# An antibody Fv on the PNKP phosphatase domain: mutations at the interface

The target is the polynucleotide kinase PNKP phosphatase domain-containing protein; the sequence used may be one domain of it. The binder, an antibody Fv, covered a surface of two characters. One part was a greasy patch on the β-strands, the other a helix rich in acidic residues, and polar loops lay nearby. Binding outcomes here were predicted by computer from modelled structures, and none has been tested in the laboratory.

Target sequence: MPRIFLVDIDGTVCENVRNEEGIEAMRKAKPFPESIEAVNRLYDEGHFICFFTARTDEHRDVTDEWLTKHHVKYHQLILNKPRKIGKYTEYHFIDDTPARATTYKGKFTKFVKKFKEIEDFD

Starting binder: VH: EVKLEESGGGLVQPGGSMKLSCVASGIPFDFIPMSWVRQSPEKGLEWVAEIKVKLENSATHYAASVKGRFTISRDDSKSSVYLQMNNLRPEDTGIYYCTTLLTGYELKSYWGQGTSLTVSS VL: DIVLTQSPASLAVSLGQRATISCRASESLTRLTLIRLNWFQQRPGQPPKLLIYAASNLASGVPARFSGSGSGTDFSLNIHPMEEDDTAMYFCQQYRKLPWTFGGGTKLEIK

Predicted starting complex, target first:
Amino acid sequence: MPRIFLVDIDGTVCENVRNEEGIEAMRKAKPFPESIEAVNRLYDEGHFICFFTARTDEHRDVTDEWLTKHHVKYHQLILNKPRKIGKYTEYHFIDDTPARATTYKGKFTKFVKKFKEIEDFD
Amino acid sequence: EVKLEESGGGLVQPGGSMKLSCVASGIPFDFIPMSWVRQSPEKGLEWVAEIKVKLENSATHYAASVKGRFTISRDDSKSSVYLQMNNLRPEDTGIYYCTTLLTGYELKSYWGQGTSLTVSS
Amino acid sequence: DIVLTQSPASLAVSLGQRATISCRASESLTRLTLIRLNWFQQRPGQPPKLLIYAASNLASGVPARFSGSGSGTDFSLNIHPMEEDDTAMYFCQQYRKLPWTFGGGTKLEIK
């Protein structure tokens, strides 16, 4: 069954780059090869891959460039995800439809490996 | 398979109004920006309007030739995009395609079959 | 507005030979490092179909006899070898900046 994956960029497929560090830091961000491979596998399995990032409109071009350069497979890039600021350190999703949330500290590949425990990713 | 199906075209007099509809299937429509592109022998292919996804506040943009007369809108619950066309002119005559351009890893481009609009007295 | 000028307007090519279609932009189509130029094919009675994106990348399902090249303001679409099914209109399209614009088209036929 195809799923929609909302995937972060900073800390997930590349090293964490704060928005304040600017475009050149984003261009040079170190990729996480295992995370990219996991995203690409989900794409190839027929899932919809949407990057959903706190990066802002001025960062769209460098983000598209970076993803293309590192051969990341995705369908959509949505910017301006609300930031976690100050004492607000976590997102929580409460929804009447199936939703899954996963937190990794820059190691998305651990989540993909644990998908077998859920048994609902085919 | 992704499918876009337009409807609502026809013959209309100058100064009249018409509303086009396009229904999408086979794709998560809520995440898909939509556009209208028209085609005529005189002007070829001409982008008309676009509407972004709800997460981008459904932001709209229009070609200068239609701004103020045309309104693009979307209803995600019906997987549909619309083009309300007012104060129509003969130069608006053409085939209207709903289309999407996904600029991800591999640029994906989907087009409907088009619906014909003729603006003639 | 970015004006795209295609040449020739019409082209007849023998089966198996090479067809070359040019597109010239009034401004560079590179934003940052990505080239924002697509090529579309439109067969009679059909909507446009994407052939090439980012100047040189083959769209999914498009045969390898299609290729694109160019940078800055000058781009080419090449078809080699020419086959019967390639009779169509061909359009370049830019998505560097609003408004999105298309070239005037090139009609390609078998000689």
């Amino acid at each position: 069954m195809p799923r929609i994956f909302l995937v972060d960029i900073d800390g997930t497929v590349c090293e964490n780059v704060r928005n304040e560090e600017g475009i050149e830091a984003m261009r040079k961000a170190k990729p996480f090869p295992e995370s990219i491979e996991a995203v690409n596998r989900l794409y190839d399995e027929g899932h919809f891959i949407c990057f959903f990032t706190a990066r802002t409109d001025e960062h769209r071009d460098v983000t598209d460039e970076w993803l293309t350069k590192h051969h990341v497979k995705y369908h959509q890039l949505i910017l301006n995800k609300p930031r976690k600021i100050g004492k607000y350190t976590e997102y929580h999703f409460i929804d009447d439809t199936p939703a899954r949330a996963t937190t990794y500290k820059g190691k998305f590949t651990k989540f993909v490996k644990k998908f077998k425990e859920i048994e609902d990713f085919d | 398979e992704v499918k876009l199906e337009e409807s609502g075209g026809g013959l209309v007099q100058p100064g009249g109004s018409m509303k086009l509809s396009c229904v999408a299937s086979g794709i998560p429509f809520d995440f898909i920006p939509m556009s209208w592109v028209r085609q005529s022998p005189e002007k070829g292919l001409e982008w008309v309007a676009e509407i972004k996804v709800k997460l981008e506040n459904s932001a709209t943009h229009y070609a200068a030739s239609v701004k103020g007369r045309f309104t693009i809108s979307r209803d995600d619950s019906k997987s549909s995009v619309y083009l309300q066309m007012n104060n129509l002119r003969p130069e608006d005559t053409g085939i209207y395609y709903c289309t999407t351009l996904l600029t991800g890893y591999e640029l994906k481009s989907y087009w409907g079959q088009g619906t014909s609009l003729t603006v003639s007295s | 507005d970015i004006v795209l000028t295609q040449s020739p307007a019409s082209l007849a090519v023998s089966l198996g030979q090479r067809a070359t279609i040019s597109c010239r932009a009034s401004e560079s189509l590179t934003r940052l490092t990505l080239i924002r130029l697509n090529w579309f094919q439109q067969r009679p009675g059909q909507p446009p179909k994407l052939l090439i994106y980012a100047a040189s990348n083959l769209a999914s399902g498009v045969p390898a006899r299609f290729s694109g090249s160019g940078s800055g303001t000058d781009f080419s679409l090449n078809i080699h070898p020419m086959e019967e099914d390639d009779t169509a209109m061909y359009f370049c399209q830019q998505y560097r900046k609003l408004p999105w614009t298309f070239g005037g088209g090139t009609k390609l036929e078998i000689k």

Residues are numbered sequentially along each chain, not by an antibody scheme. In the starting model, CDR-H1 and CDR-H2 of VH covered the strand patch, where VH F31 packed against target I4, L6, F48, C50 and I78. CDR-L1 of VL faced the helix, with VL R31 and R36 both forming salt bridges to target D61. CDR-H3 of VH reached target Y43, K73 and Y74 through Y105. Each variant below was built on the running best and compared with it.

1. The first variant carried VH F31->I in CDR-H1 and VH G104->K in CDR-H3. For this pair, the predicted strength of binding shrank sharply, and the starting design remained the running best. F31 had filled the strand patch, and its backbone had hydrogen-bonded to target Q76. G104 had only brushed target Y74 and H75. The variant could not be placed reliably on the target, so its new contacts are unknown. A long, charged side chain in place of glycine may have been hard to accommodate, but the pair does not show which mutation did the harm.

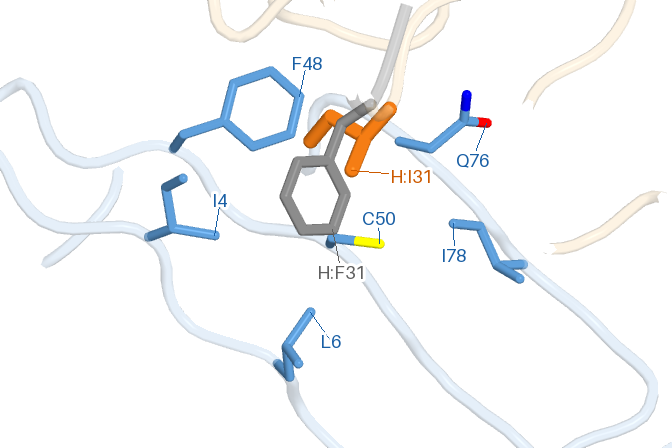
Close-up of VH F31->I laid onto the earlier design's pose, with the old side chain in gray, the new one in orange and target residues I4, L6, F48, C50, Q76 and I78 in blue. The close-ups each come from a single predicted structure, whose polar contacts are dashed; the text follows the consensus of the predictions, so the two can differ.

2. Record for VL T33->I, in CDR-L1. Predicted outcome: no real change in affinity, so the running best stood. T33 had hydrogen-bonded to target E65 and packed against it. I33 gave up the hydrogen bond but kept the packing. The retained contact may have made up for the lost polar one.

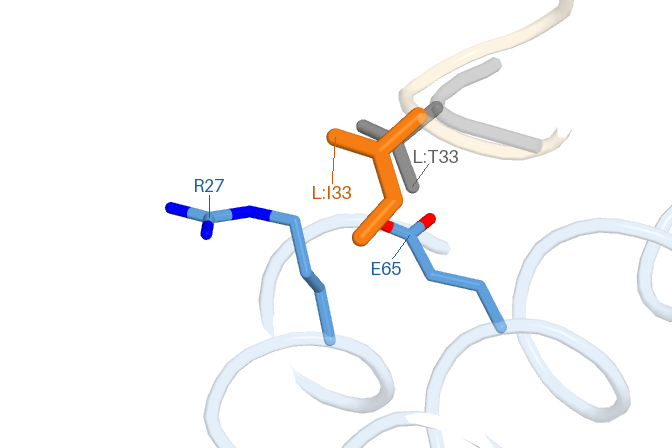
Close-up of VL T33->I, with target residues R27 and E65.

3. When introduced into this binder, VH G104->A was predicted to impair binding to the target severely. The running best was kept. This variant tested position 104 in CDR-H3 alone, with the smallest side chain that can replace glycine's hydrogen. G104 had lain lightly against target Y74 and H75, and the model gave no dependable placement for A104. The contacts therefore do not explain the loss directly, though one inference is that the loop had little room for any side chain here.

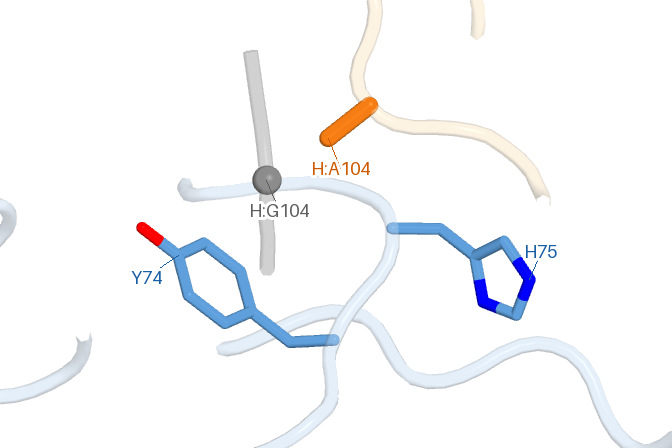
Close-up of VH G104->A laid onto the earlier design's pose, with target residues Y74 and H75.

4. Binding to the target under VH P33->D and VH Y105->N, in CDR-H1 and CDR-H3, was predicted to be improved, and this double variant became the running best. D33 touched target Q76 only lightly, as P33 had. The contacts at 105 changed more. Y105 had packed on target Y43, K73 and Y74 and shared a backbone-to-backbone hydrogen bond with Y74. N105 still packed on Y74, while its side chain hydrogen-bonded to T68 and to the backbone of D64. A small polar side chain plausibly suited this polar stretch, but the two mutations were never separated, so neither can claim the gain.

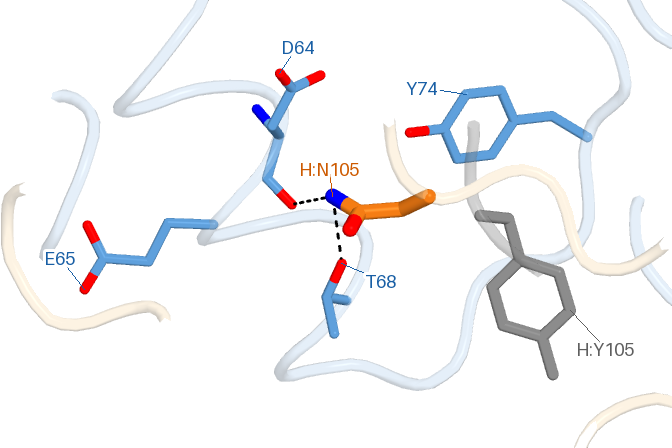
Close-up of VH Y105->N, with the old binder laid onto the new pose and target residues D64, E65, T68 and Y74.

5. For the VH E106->D variant, in CDR-H3, the predicted strength of binding persisted at about the same level, and the running best was unchanged. E106 had made only slight contact with target Y74 and H75. D106, which has the same charge on a shorter side chain, grazed those residues and Y43 as well. Elsewhere, the side chain of VH N105 gained a hydrogen bond to the backbone of target V72. A mutation that keeps the charge at a lightly used position would be expected to matter little.

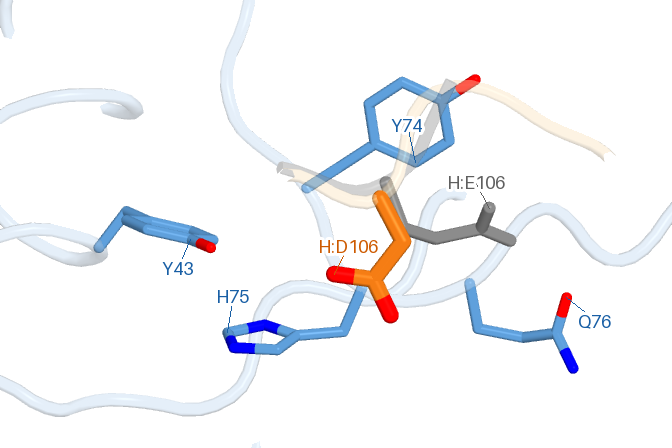
Close-up of VH E106->D, with target residues Y43, Y74, H75 and Q76.

6. Record for VH E106->L, at the same CDR-H3 position. Predicted outcome: again, almost no change in affinity. The running best stayed in place. This mutation removed the negative charge altogether, and L106 lost even the slight touch on target Y74 and H75 that E106 had made. Since neither aspartate nor leucine shifted the prediction much, the side chain at 106 probably contributed little.

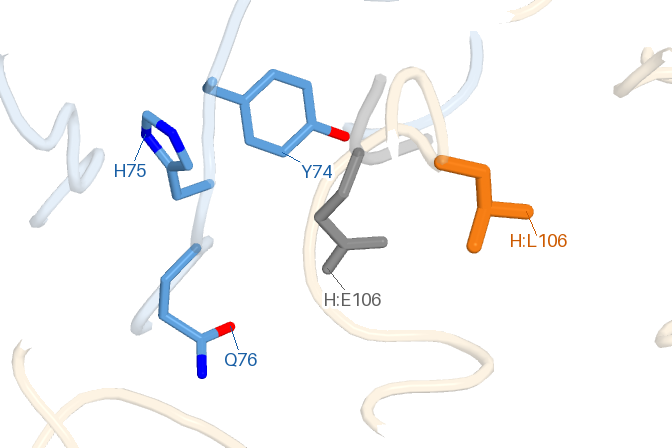
Close-up of VH E106->L, with target residues Y74, H75 and Q76.

7. When introduced into this binder, VH F31->M together with VL T33->N was predicted to impair binding to the target severely, and the running best was retained. F31 had packed on target I4, L6, F48 and C50, with its backbone hydrogen-bonded to Q76. T33 had packed on and hydrogen-bonded to E65. The model could not settle either new residue, so there are no contacts with which to explain the fall. Isoleucine had been tolerated at VL 33, but that does not clear asparagine, and the blame cannot be divided.

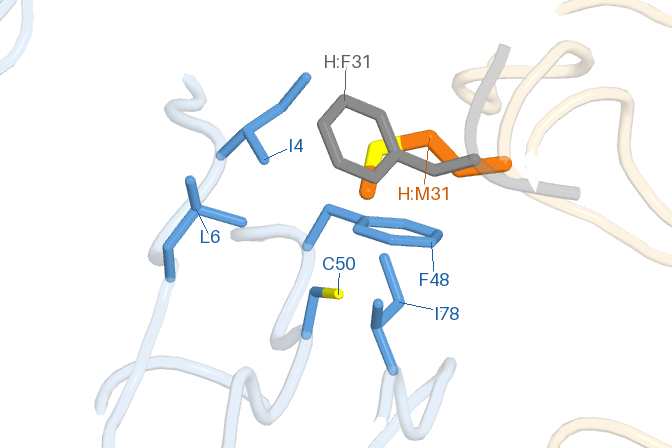
Close-up of VH F31->M, with target residues I4, L6, F48, C50 and I78.

8. Binding to the target under VH T103->R, in CDR-H3, was predicted to be much improved, and the variant became the running best. T103 had made no lasting contact with the target. R103 formed a salt bridge with target D64, although it also came close to the like-charged R60. The likely reason for the gain is that a positive charge suited the acidic helix, with the attraction to D64 outweighing the repulsion from R60.

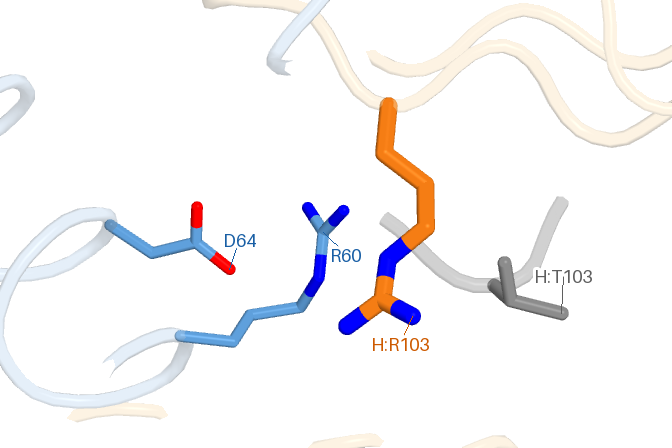
Close-up of VH T103->R, with the old binder laid onto the new pose and target residues R60 and D64.

9. For the VL R36->Y variant, in CDR-L1, the predicted strength of binding persisted, and the running best did not change. R36 had formed salt bridges with target D61 and D64, whereas Y36 made a hydrogen bond to D61 only. Elsewhere, VL L32 came to pack on R27, and VH P28 stopped packing on I4. The tyrosine's hydrogen bond may have replaced enough of the charged contact to hold the prediction level.

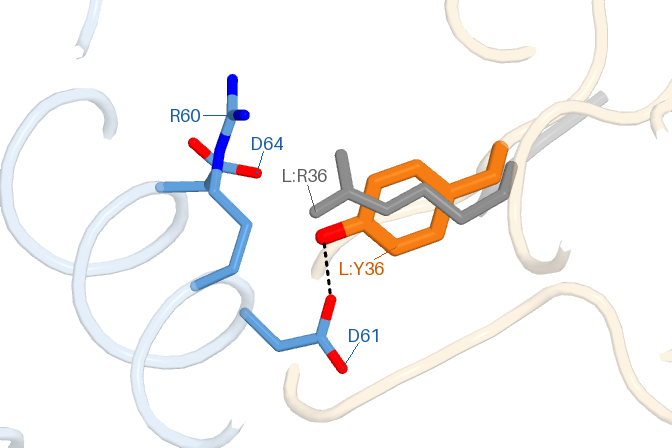
Close-up of VL R36->Y, with target residues R60, D61 and D64.

10. Record for VH L55->G, in CDR-H2. Predicted outcome: a large loss of affinity. The running best stood. L55 had packed on target F52 and I78, while G55 barely reached I78. Other contacts rearranged: VH E56 gained a salt bridge with R60 but no longer packed on I78, and VH L102 lost its packing on H75 and Q76. The simplest inference is that glycine left a hole where a greasy side chain had covered the strand patch, and the new salt bridge did not make up for it.

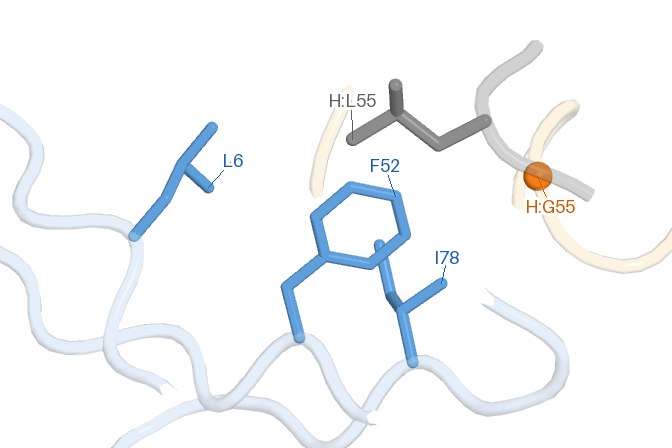
Close-up of VH L55->G, with target residues L6, F52 and I78.

11. When introduced into this binder, VH F31->G was predicted to impair binding to the target severely, so the running best was kept. Here position 31 in CDR-H1 was changed by itself. F31 had packed on target I4, L6 and F48, and its backbone had hydrogen-bonded to Q76. No trustworthy placement was found for G31. Glycine has no side chain to bury against the strand patch, which probably accounts for much of the loss.

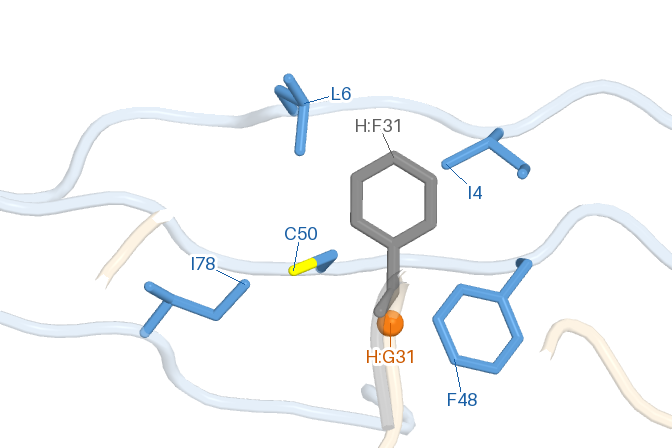
Close-up of VH F31->G laid onto the earlier design's pose, with target residues I4, L6, F48, C50 and I78.

12. Binding to the target under VH E56->M and VH G104->W, in CDR-H2 and CDR-H3, was predicted to be badly impaired, and the running best was unchanged. E56 had packed on target I78 and L79 and hydrogen-bonded to N80, despite sitting near the like-charged D57. M56 kept only the packing on I78. G104 had shared a backbone-to-backbone hydrogen bond with H75, while W104 packed on D64 instead. The whole pose shifted, and VH L102 lost its packing on H75 and Q76. The bulk of tryptophan may have pushed the loop out of place, but the part played by E56->M remains unknown.

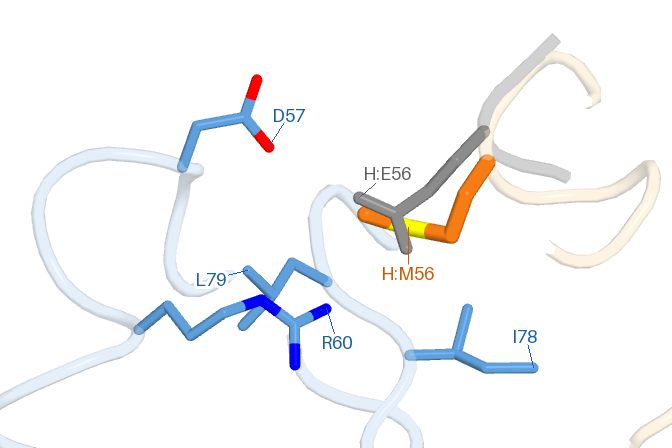
Close-up of VH E56->M, with the old binder laid onto the new pose and target residues D57, R60, I78 and L79.

13. For the VH F31->V variant, in CDR-H1, the predicted strength of binding grew, and the variant became the running best. F31 had packed on target I4, L6 and F48. V31 gave up L6 but packed on I4, F48, C50 and I78, and it kept the backbone hydrogen bond to Q76. VH L102 also began to pack on F48. A compact greasy side chain apparently fitted the patch better than the large aromatic ring, while still filling the space that glycine would leave empty.

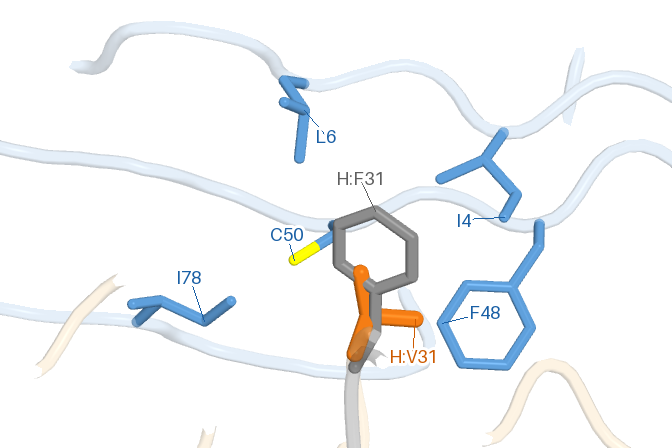
Close-up of VH F31->V, with target residues I4, L6, F48, C50 and I78.

14. Record for VH I32->V, in CDR-H1. Predicted outcome: no appreciable change in affinity, and the running best stayed as it was. I32 and V32 both made only light contact with target F48 and Q76. Trimming one greasy side chain to a slightly smaller one, at a position that hardly met the target, would be expected to have little effect.

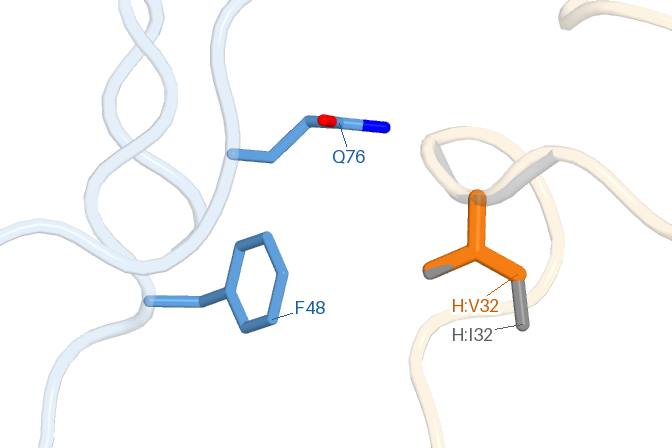
Close-up of VH I32->V, with target residues F48 and Q76.

The overall best design carried VH F31->V, P33->D, T103->R and Y105->N, and it was predicted to bind far better than the starting design.

Final binder: VH: EVKLEESGGGLVQPGGSMKLSCVASGIPFDVIDMSWVRQSPEKGLEWVAEIKVKLENSATHYAASVKGRFTISRDDSKSSVYLQMNNLRPEDTGIYYCTTLLRGNELKSYWGQGTSLTVSS VL: DIVLTQSPASLAVSLGQRATISCRASESLTRLTLIRLNWFQQRPGQPPKLLIYAASNLASGVPARFSGSGSGTDFSLNIHPMEEDDTAMYFCQQYRKLPWTFGGGTKLEIK

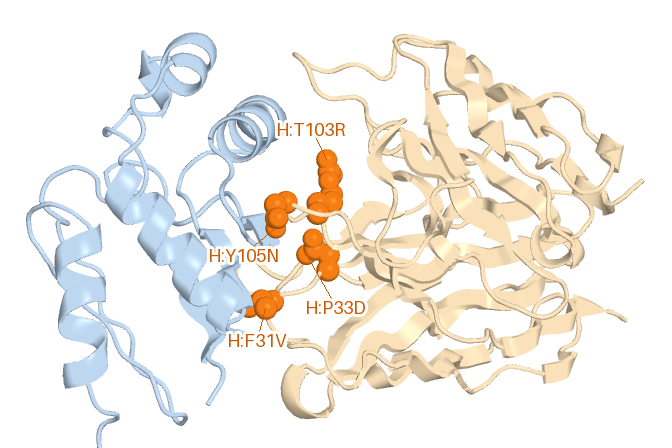
The whole final complex, with the target in pale blue, the binder in pale orange and the side chains that differ from the start shown as orange spheres.

What does this target want from a binder? On the strand patch, the predictions favored greasy side chains of the right size. Valine at VH 31 suited target I4, F48, C50 and I78, while glycine there was costly. Isoleucine and methionine failed only alongside other mutations, so they remain open. Leucine at VH 55 should stay, since glycine in its place was also costly.

Facing the acidic helix, the predictions favored arginine at VH 103. The final model no longer showed its salt bridge to D64, however, so the reason for that gain is less sure than its size. VL R31 kept its salt bridge to D61 and was never varied. At VL 36, arginine and tyrosine were predicted to do about equally well.

In CDR-H3, glycine at VH 104 looked important: alanine alone was predicted to be harmful, and lysine and tryptophan failed in pairs. Asparagine at VH 105 suited the loop around Y74, but its benefit was never separated from that of P33->D. VH 32 and VH 106 tolerated the mutations tried, as VL 33 did isoleucine. The main things to avoid are emptying the greasy contacts at VH 31 and 55 and adding a side chain at VH 104.